Side-chain changes in a nanobody designed against a RelE/ParE family toxin

The target is a type II toxin-antitoxin system RelE/ParE family toxin from Methylosinus.

Target sequence: MRKLVYRLAANRDLKDIADFIGETSGDLDAGLAVADRFRAQCAKLAASPILLGRPREELSPGLRGYLFRDYIIFFRCTDERLEIVNILHSRRDLAATLDSSDGSP

Starting nanobody, numbered sequentially along the chain: EVQLVESGGGLVQPGGSLRLSCVGSGRTYSNQIRGWYRQAPGQEPEFLARIIRDIGTDYADSVKGRFTISRDLAKSTVYLQMDYLKPEDTAVYYCNAAPPATPGTAWGQGTQVTVSS

Predicted complex (target, then binder):
């Protein structure tokens, strides 16, 4: 079993997801519950004997991405560790598109 | 709140180079996706380059090999080095900052780049 590690950036992503869902739903506990679901999924990735996710070498060496609930969990791993790098909404993975839902100049 | 200011635009001859700067203020930018876009009159905005902090960089095919995005975290600044400029690179250049997991893209006011002999 691999040891699960979170980079600071990934912890910020989880907090931002929890805050966003809590604010938009009007229910802070709903946001915290979603963050817990992401942590449980990250634990499953680290515990899996099979290396899950897709290679994302085009973004950086050794990077993998796993799709979960409209987000991509980006991670790197060795035989001993799985490191969560970032969690991006799948729309942010679309390199060639403007994010028109947030407006444009 | 995040505020972005572009600078470094101007008039340059074909084949020349420019370096654009995008200085951020307000919230910490260390975890945000930073990007460069451009828009010529009468055209849709075009993605150019972005830095996804701990993941990597990404470039549009039209500028790959000529444009380089970089950053200085201590100065909250993102740069776009533009080499071998062509008249078709003439546009207003905008930087942005977006949180990776939530909505809320911030845009600068833009800087004009004109490539003309």
């Amino acid at each position: 079993m691999r040891k699960l590690v979170y980079r600071l950036a990934a912890n910020r992503d989880l907090k931002d997801i929890a805050d966003f869902i809590g604010e938009t739903s009007g229910d802070l506990d709903a946001g915290l519950a979603v963050a817990d679901r992401f942590r449980a999924q990250c634990a499953k990735l680290a515990a899996s004997p099979i290396l899950l996710g897709r290679p994302r070498e085009e973004l950086s060496p050794g990077l993998r991405g796993y799709l979960f609930r409209d987000y991509i969990i980006f991670f790197r791993c060795t035989d001993e560790r799985l490191e969560i790098v970032n969690i991006l909404h799948s729309r942010r993975d679309l390199a060639a598109t403007l994010d028109s839902s947030d407006g444009s100049p | 709140e995040v505020q972005l200011v572009e600078s470094g635009g101007g008039l340059v001859q074909p084949g020349g180079s420019l370096r654009l700067s995008c200085v951020g203020s307000g919230r910490t930018y260390s975890n945000q996706i930073r990007g460069w876009y451009r828009q010529a009159p009468g055209q849709e905005p075009e993605f150019l380059a972005r830095i996804i902090r701990d993941i990597g960089t990404d470039y549009a095919d039209s500028v790959k090999g000529r444009f380089t995005i970089s950053r200085d975290l201590a100065k909250s600044t993102v740069y776009l080095q533009m080499d071998y400029l062509k008249p078709e690179d003439t546009a207003v250049y905008y930087c942005n900052a977006a949180p990776p997991a939530t909505p809320g893209t911030a845009w600068g006011q833009g800087t004009q780049v004109t490539v003309s002999s």

All structures and binding outcomes here are computed, not measured.

The first mutant, p.Pro100Ser/p.Thr105Met, alters the nanobody's CDR3 loop. The starting design has no reliable placement on the target, so neither old residue has known partners. Predicted binding is weaker. The mutant also lacks a dependable pose, leaving no contacts to explain why.

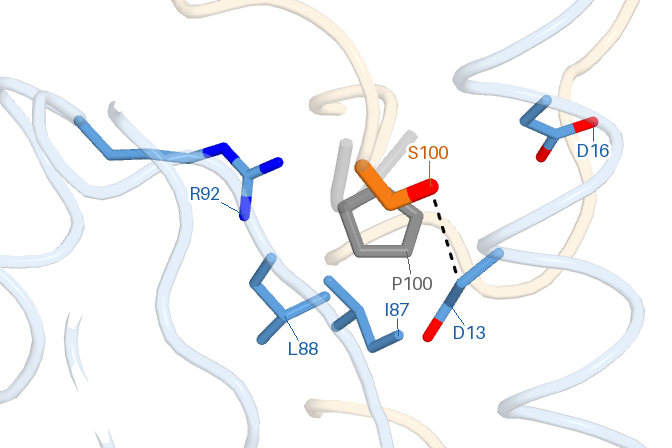
The p.Pro100Ser replacement near target Asp13, Leu88 and Arg92, with the old side chain gray, the new one orange and target residues blue. Here and below, any dashes link polar atoms that lie close in one sampled model; the text follows the consensus of the predictions, so the two can differ.

In p.Ile33His/p.Gly56Leu, CDR1 gains a polar ring and CDR2 trades a flexible glycine for leucine, again without established contacts. The calculation disfavors the pair. Its placement is too uncertain to suggest a cause, and the starting design remains the current lead.

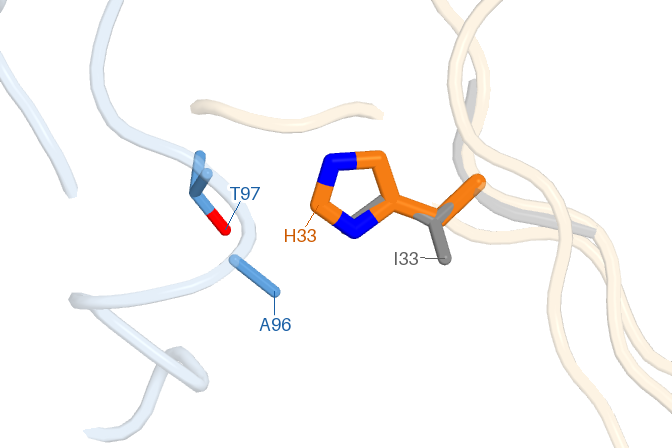
The p.Ile33His replacement near target Ala96 and Thr97, with the old binder laid onto the new pose.

Next, p.Asp58Asn/p.Thr102Ile removes a CDR2 charge and a CDR3 hydroxyl, neither with a known partner. This is predicted to boost binding and becomes the current lead. A credible pose emerges: Ile102 lies against the target's helical Asp16 and Phe20, its backbone hydrogen-bonding to Arg92, while Asn58 grazes target Leu94 and Leu98. A nonpolar side chain plausibly suits the Phe20 ring, though either replacement could contribute.

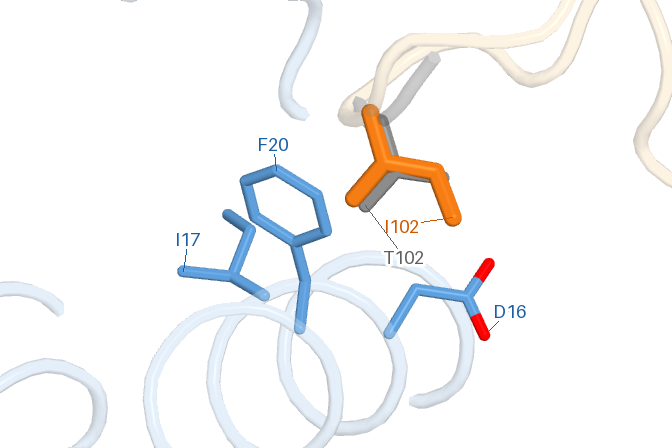
The p.Thr102Ile replacement with target Asp16, Ile17 and Phe20.

The mutant p.Arg50Tyr/p.Pro99Thr changes a CDR2 arginine resting on target Leu94 and a CDR3 proline whose backbone bonds to target Arg92. It is expected to hurt. The pose becomes unreliable, perhaps because two neighboring attachment points are disturbed together.

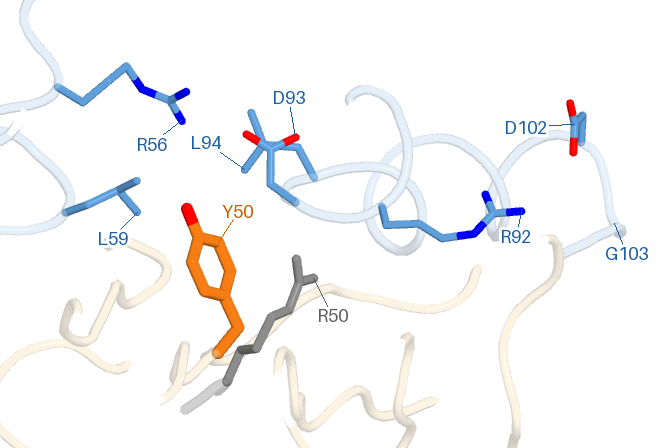
The p.Arg50Tyr replacement with target Arg92, Asp93 and Leu94.

With p.Pro100Phe/p.Ile102Thr, position 102 gives up the isoleucine beside target Phe20. Pro100 sits against target Asp13 and Leu88 and forms a backbone-to-backbone hydrogen bond with strand residue His89. The pair is predicted to diminish binding. No trustworthy pose survives; losing the proline's rigidity or the isoleucine's nonpolar surface could be responsible.

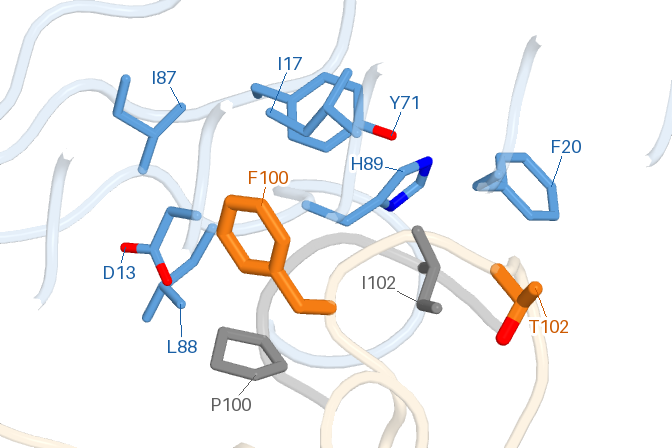
The p.Pro100Phe/p.Ile102Thr replacements with target Asp13, Phe20, Leu88 and His89.

In p.Ile102Phe/p.Thr105Ser, an aromatic ring replaces the isoleucine on target Asp16 and Phe20, and serine replaces a threonine hydrogen-bonded to target Arg92. Predicted binding is weaker. The binder can no longer be placed reliably, so hydrophobicity alone may not suffice at 102, although the serine clouds that inference.

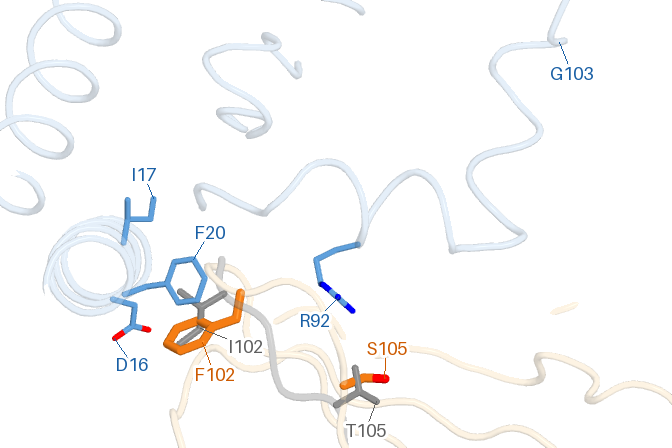
The p.Ile102Phe/p.Thr105Ser replacements with target Asp16, Phe20 and Arg92.

The single replacement p.Pro99Lys alters a residue that holds target Arg92 through its backbone. It is predicted to be helpful and joins the current lead. Lys99 keeps that bond while lying against target Asp16 and forming a salt bridge with it. Binder Asn31 now meets target Arg12, and the backbone of binder Gly104 bonds to Arg92. Both the charge pairing and a resettled loop may contribute.

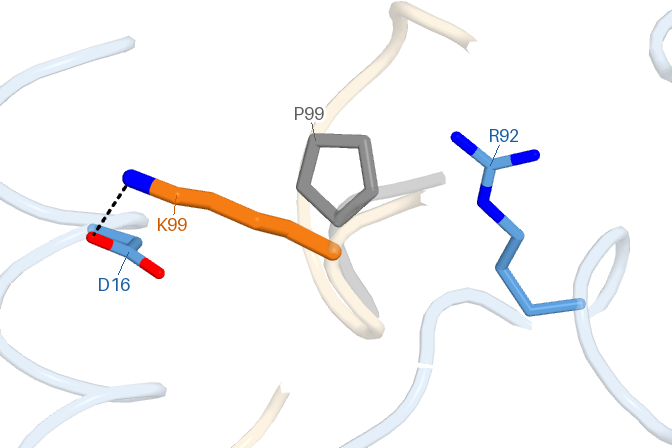
The p.Pro99Lys replacement with target Asp16 and Arg92.

One position along, p.Pro100Leu replaces the proline that touches target Asp13 and Leu88 and pairs with the His89 backbone. The calculation strongly disfavors it. The pose is no longer credible, even though leucine is also nonpolar. Proline's compact ring restricts the backbone, and probably holds CDR3 in the shape needed to meet the target strand.

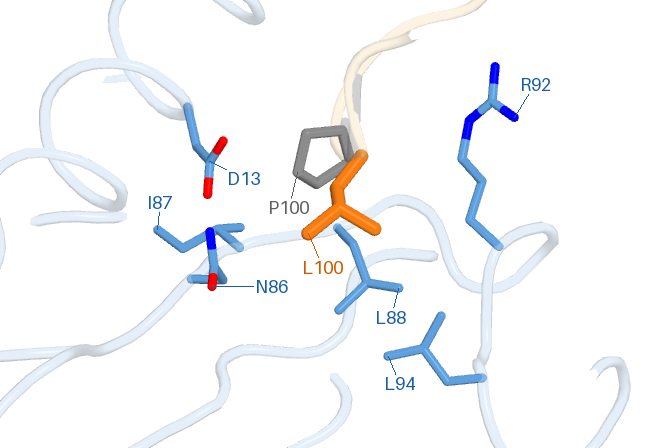
The p.Pro100Leu replacement with target Asp13, Leu88 and Arg92.

The mutant p.Gln32Asp/p.Asp54Asn changes a CDR1 glutamine with no steady partner and a CDR2 aspartate salt-bridged to target Arg7. Predicted binding is stronger, and both replacements are carried forward. Asp32 makes no lasting contact either, while Asn54 stays against Arg7 with a neutral hydrogen bond. Binder Lys99 loses its contact and salt bridge with target Asp16. The contacts do not explain the gain, but they suggest that neither salt bridge is essential.

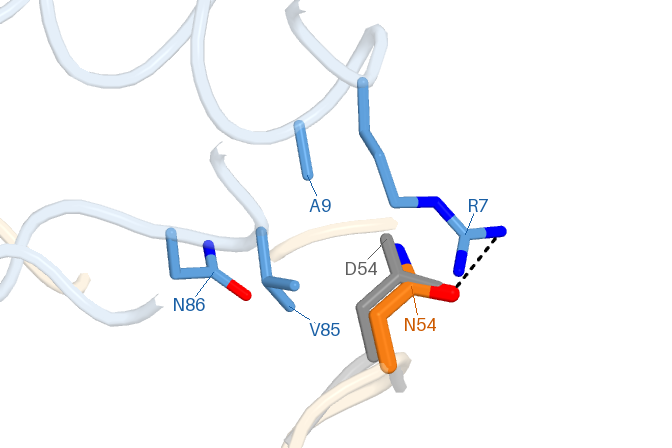
The p.Asp54Asn replacement with target Arg7, Val85 and Asn86.

Within CDR2, p.Ile52Leu/p.Asn58Ser changes an isoleucine that only brushes target Asn86 and Leu88 and an asparagine resting on target Leu94. This is expected to help and becomes the current lead. Leu52 contacts both Leu88 and Leu94, and Ser58 adds a hydrogen bond to the Leu94 backbone. Binder Ile33, Arg50 and Ile55 gain contacts with target Leu94, the Ala96 backbone and Val85, respectively. Leucine branches farther from the backbone than isoleucine, which may fit this nonpolar patch better.

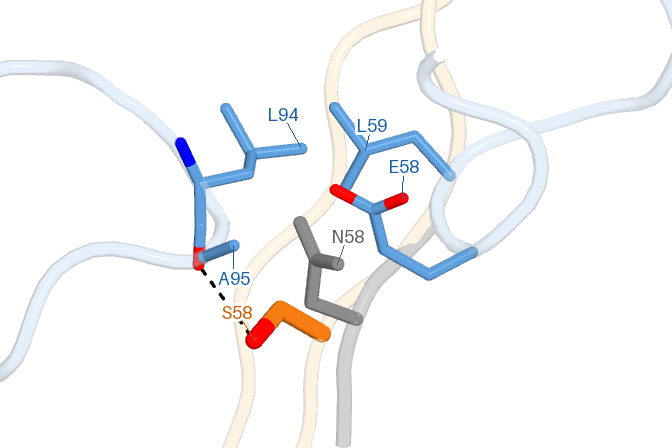
The p.Asn58Ser replacement with target Leu59, Leu94 and Ala95.

The mutant p.Pro100Ala/p.Gly104Thr replaces the proline on target Asp13, Leu88 and His89, plus a glycine whose backbone bonds to target Arg92 and Asp102. It is predicted to be very harmful. Ala100 retains Leu88 and His89 but loses Asp13, and Thr104 keeps only Arg92. Binder Asn31 gains a bond to Asp13, while the new Arg50 and Ile55 contacts disappear. Proline and glycine both have unusual backbone preferences, so either replacement could distort CDR3.

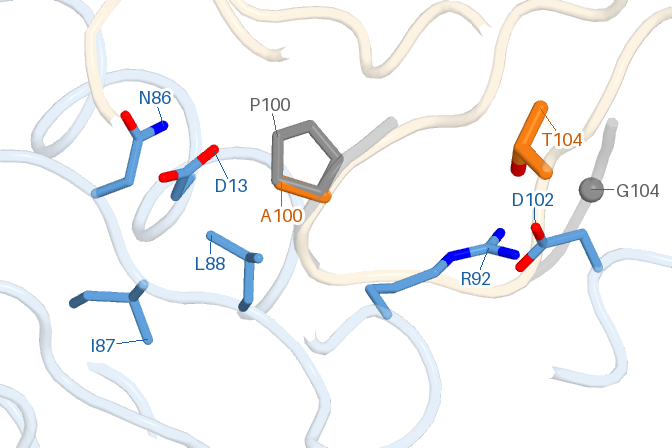
The p.Pro100Ala/p.Gly104Thr replacements with target Asp13, Leu88, Arg92 and Asp102.

In p.Arg50Tyr/p.Thr105Ser, the outgoing arginine lies on target Leu94 and bonds to the backbones of Asp93, Leu94 and Ala96; the threonine only skims target Arg92, Ser101 and Asp102. Predicted binding is much weaker. Tyr50 and Ser105 make just glancing contacts, and binder Ile33 and Ser58 lose Leu94. Arginine can donate hydrogen bonds to several backbone carbonyls at once, a role that tyrosine's single hydroxyl probably cannot fill.

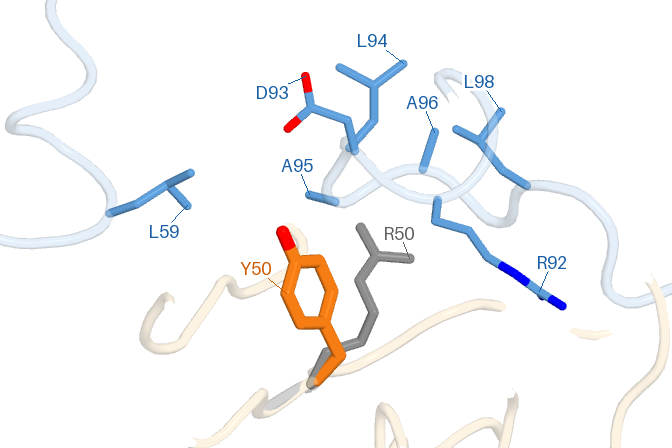
The p.Arg50Tyr replacement with target Asp93, Leu94, Ala95 and Ala96.

The combination p.Arg50Tyr/p.Pro100Ala alters both the arginine holding that target loop and the proline at the His89 strand. It is predicted to diminish binding sharply. The pose shifts, with Tyr50 touching target Leu94 and bonding only to the Ala95 backbone, and Ala100 again missing target Asp13. Binder Ile33, Asn54 and Ser58 also lose interactions, suggesting a general loosening that cannot be assigned to one replacement.

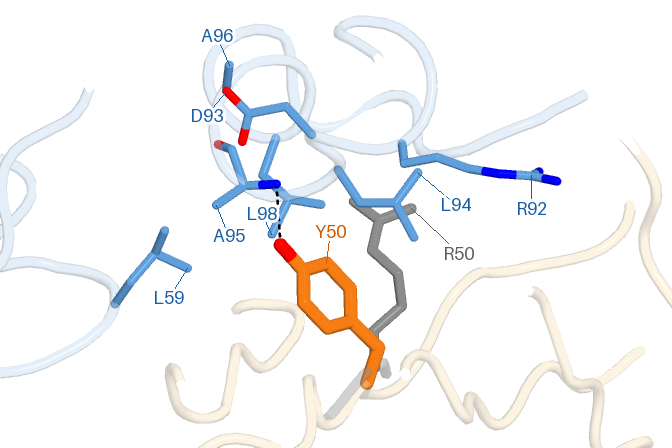
The p.Arg50Tyr replacement with target Arg92, Leu94 and Ala95.

In p.Tyr29Val/p.Pro100Ala, the same proline changes alongside a CDR1 tyrosine that just reaches target Arg12. The calculation heavily disfavors this mutant. Val29 has no steady partner, Ala100 lacks the Asp13 contact, and binder Arg53 approaches the like-charged Arg12. Binder Ile33, Arg50 and Ile55 each lose a contact. Since Tyr29 touches so little, losing the proline is the likelier cause.

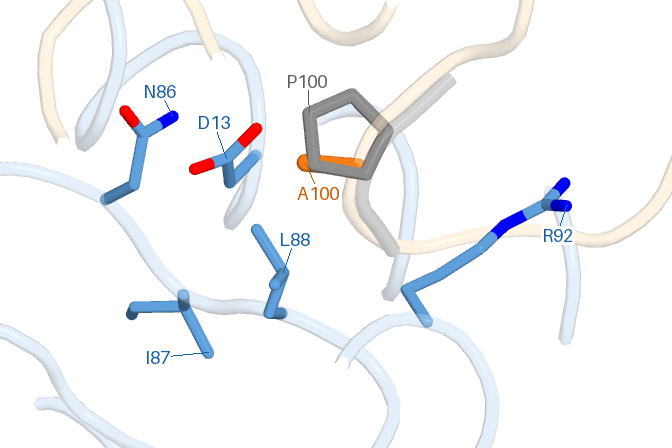
The p.Pro100Ala replacement with target Asp13, Leu88 and Arg92.

The mutant p.Leu52Arg/p.Ile55Tyr changes two nonpolar CDR2 residues. Leu52 covers target Leu88 and Leu94, while Ile55 nestles among target Leu59, Leu63, Phe74, Val85, Asn86 and Leu94, its backbone bonded to Ser60. The pair is expected to hurt badly. No dependable pose remains. Burying a charge among leucines is probably costly, and tyrosine may not fit the isoleucine's pocket.

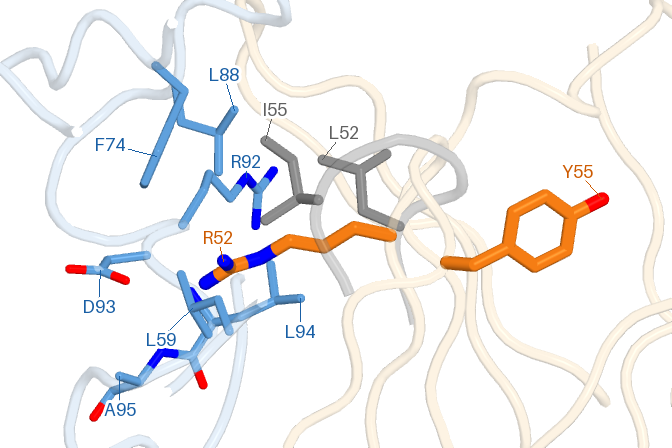
The p.Leu52Arg/p.Ile55Tyr replacements laid onto the earlier design's pose, with target Leu59, Phe74, Leu88 and Leu94.

With p.Ser58Asn/p.Pro100Ala, the serine bonded to target Leu94 reverts to asparagine, and the proline beside target Asp13 and Leu88 becomes alanine. Predicted binding falls steeply. Asn58 preserves the serine's interactions, but Ala100 loses Asp13, and binder Ile33, Arg50 and Asn54 shed contacts. Binder Asp32 and Arg53 approach like charges at target Asp13 and Arg12, and a restored Lys99 salt bridge does not compensate. An altered CDR3 may be unsettling the whole interface.

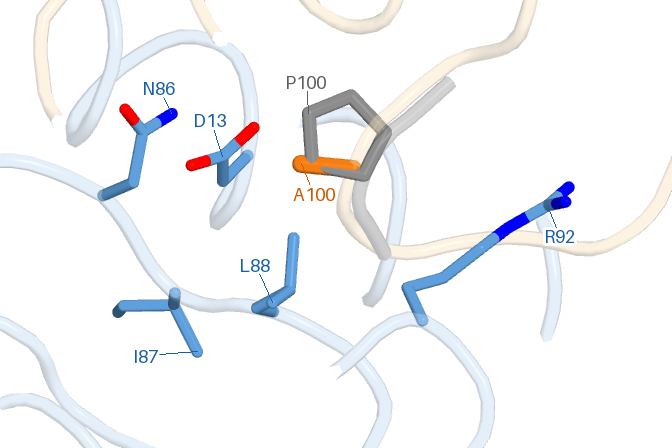
The p.Pro100Ala replacement with target Asp13, Asn86 and Leu88.

The mutant p.Ile55Met/p.Ser58Tyr replaces the isoleucine in the target's Leu59, Leu63 and Phe74 pocket and the serine against target Leu94. The calculation is strongly against it. The binder has no convincing placement. Flexible methionine may fill the pocket less snugly, or tyrosine may crowd the Leu94 loop.

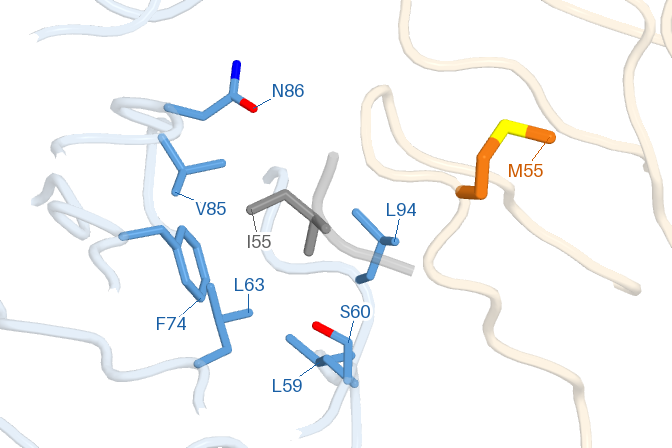
The p.Ile55Met replacement laid onto the earlier design's pose, with target Leu59, Leu63, Phe74 and Val85.

In p.Ile55Tyr/p.Ile102Lys, both the pocket isoleucine and the one on target Asp16 and Phe20 give way. This is predicted to be severely harmful. The pose again becomes unreliable. Although lysine could in principle pair with Asp16, disrupting two hydrophobic anchors together probably outweighs any such attraction.

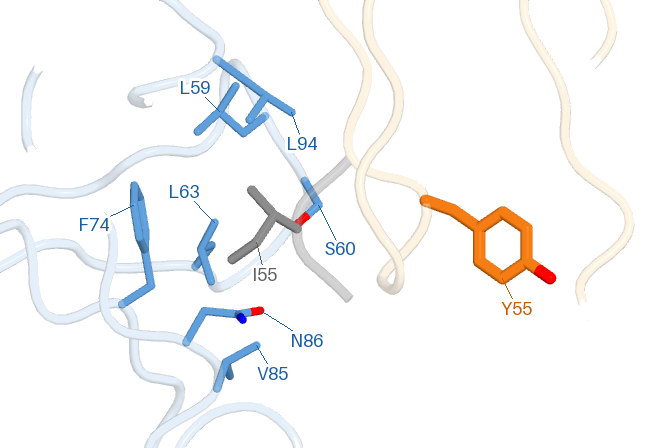
The p.Ile55Tyr replacement laid onto the earlier design's pose, with target Leu59, Phe74, Val85 and Leu94.

On its own, p.Ser58Asn changes the serine that touches target Leu94 and bonds to its backbone. It is predicted to be harmless, with binding about unchanged, and the current lead keeps Ser58. Asn58 stays against Leu94 without the hydrogen bond, so that bond appears dispensable. This points to p.Pro100Ala as the cause of the loss in p.Ser58Asn/p.Pro100Ala, and to p.Ile52Leu as the main source of the gain in p.Ile52Leu/p.Asn58Ser.

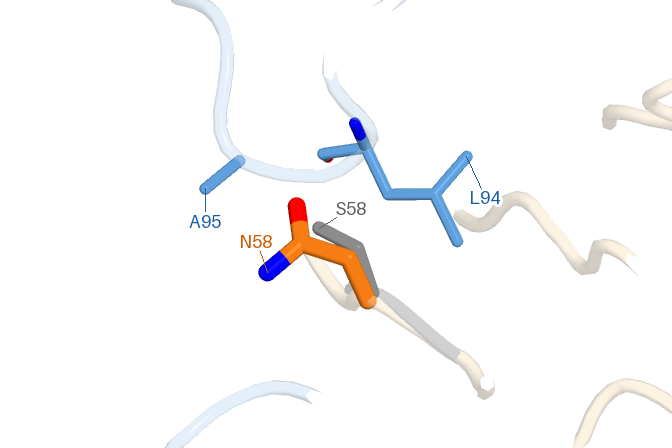
The p.Ser58Asn replacement with target Leu94 and Ala95.

The best design overall is p.Gln32Asp/p.Ile52Leu/p.Asp54Asn/p.Asp58Ser/p.Pro99Lys/p.Thr102Ile. Its predicted binding is far stronger than that of the starting nanobody, though the modelled interface carries only moderate confidence.

Final sequence: EVQLVESGGGLVQPGGSLRLSCVGSGRTYSNDIRGWYRQAPGQEPEFLARILRNIGTSYADSVKGRFTISRDLAKSTVYLQMDYLKPEDTAVYYCNAAKPAIPGTAWGQGTQVTVSS

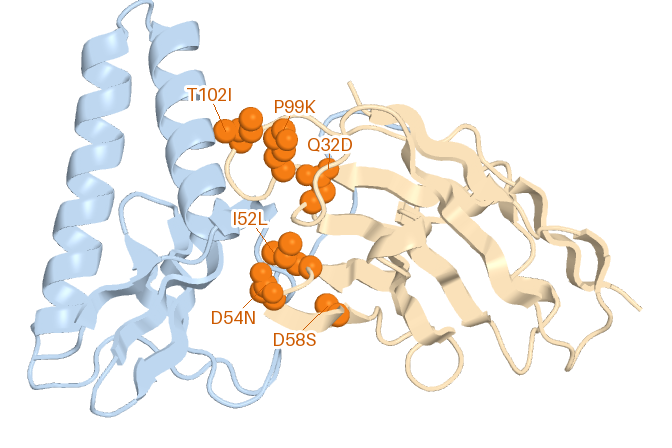
The whole final complex, with the target pale blue, the binder pale orange and side chains that differ from the start as orange spheres.

Against this target, the predictions favor branched aliphatic side chains at three binder positions: Ile55 in the pocket around target Leu59, Leu63, Phe74 and Val85; Leu52 across target Leu88 and Leu94; and Ile102 on target Phe20. They also favor Pro100 at the target's His89 strand and Arg50 as a multiple hydrogen-bond donor to the loop from Asp93 to Ala96. The backbones of binder Lys99, Ile102 and Gly104 hold target Arg92, so CDR3 shape appears to matter alongside its chemistry.

Small neutral polar residues suit the edges, with Asn54 beside target Arg7 and either serine or asparagine at binder position 58. Lysine is favored over proline at 99, even though its salt bridge does not persist. The predictions argue most clearly against replacing Pro100. They also discourage tyrosine at 50, a charge at 52, and departures from isoleucine at 55 or 102, though these warnings rest on mutants with two replacements.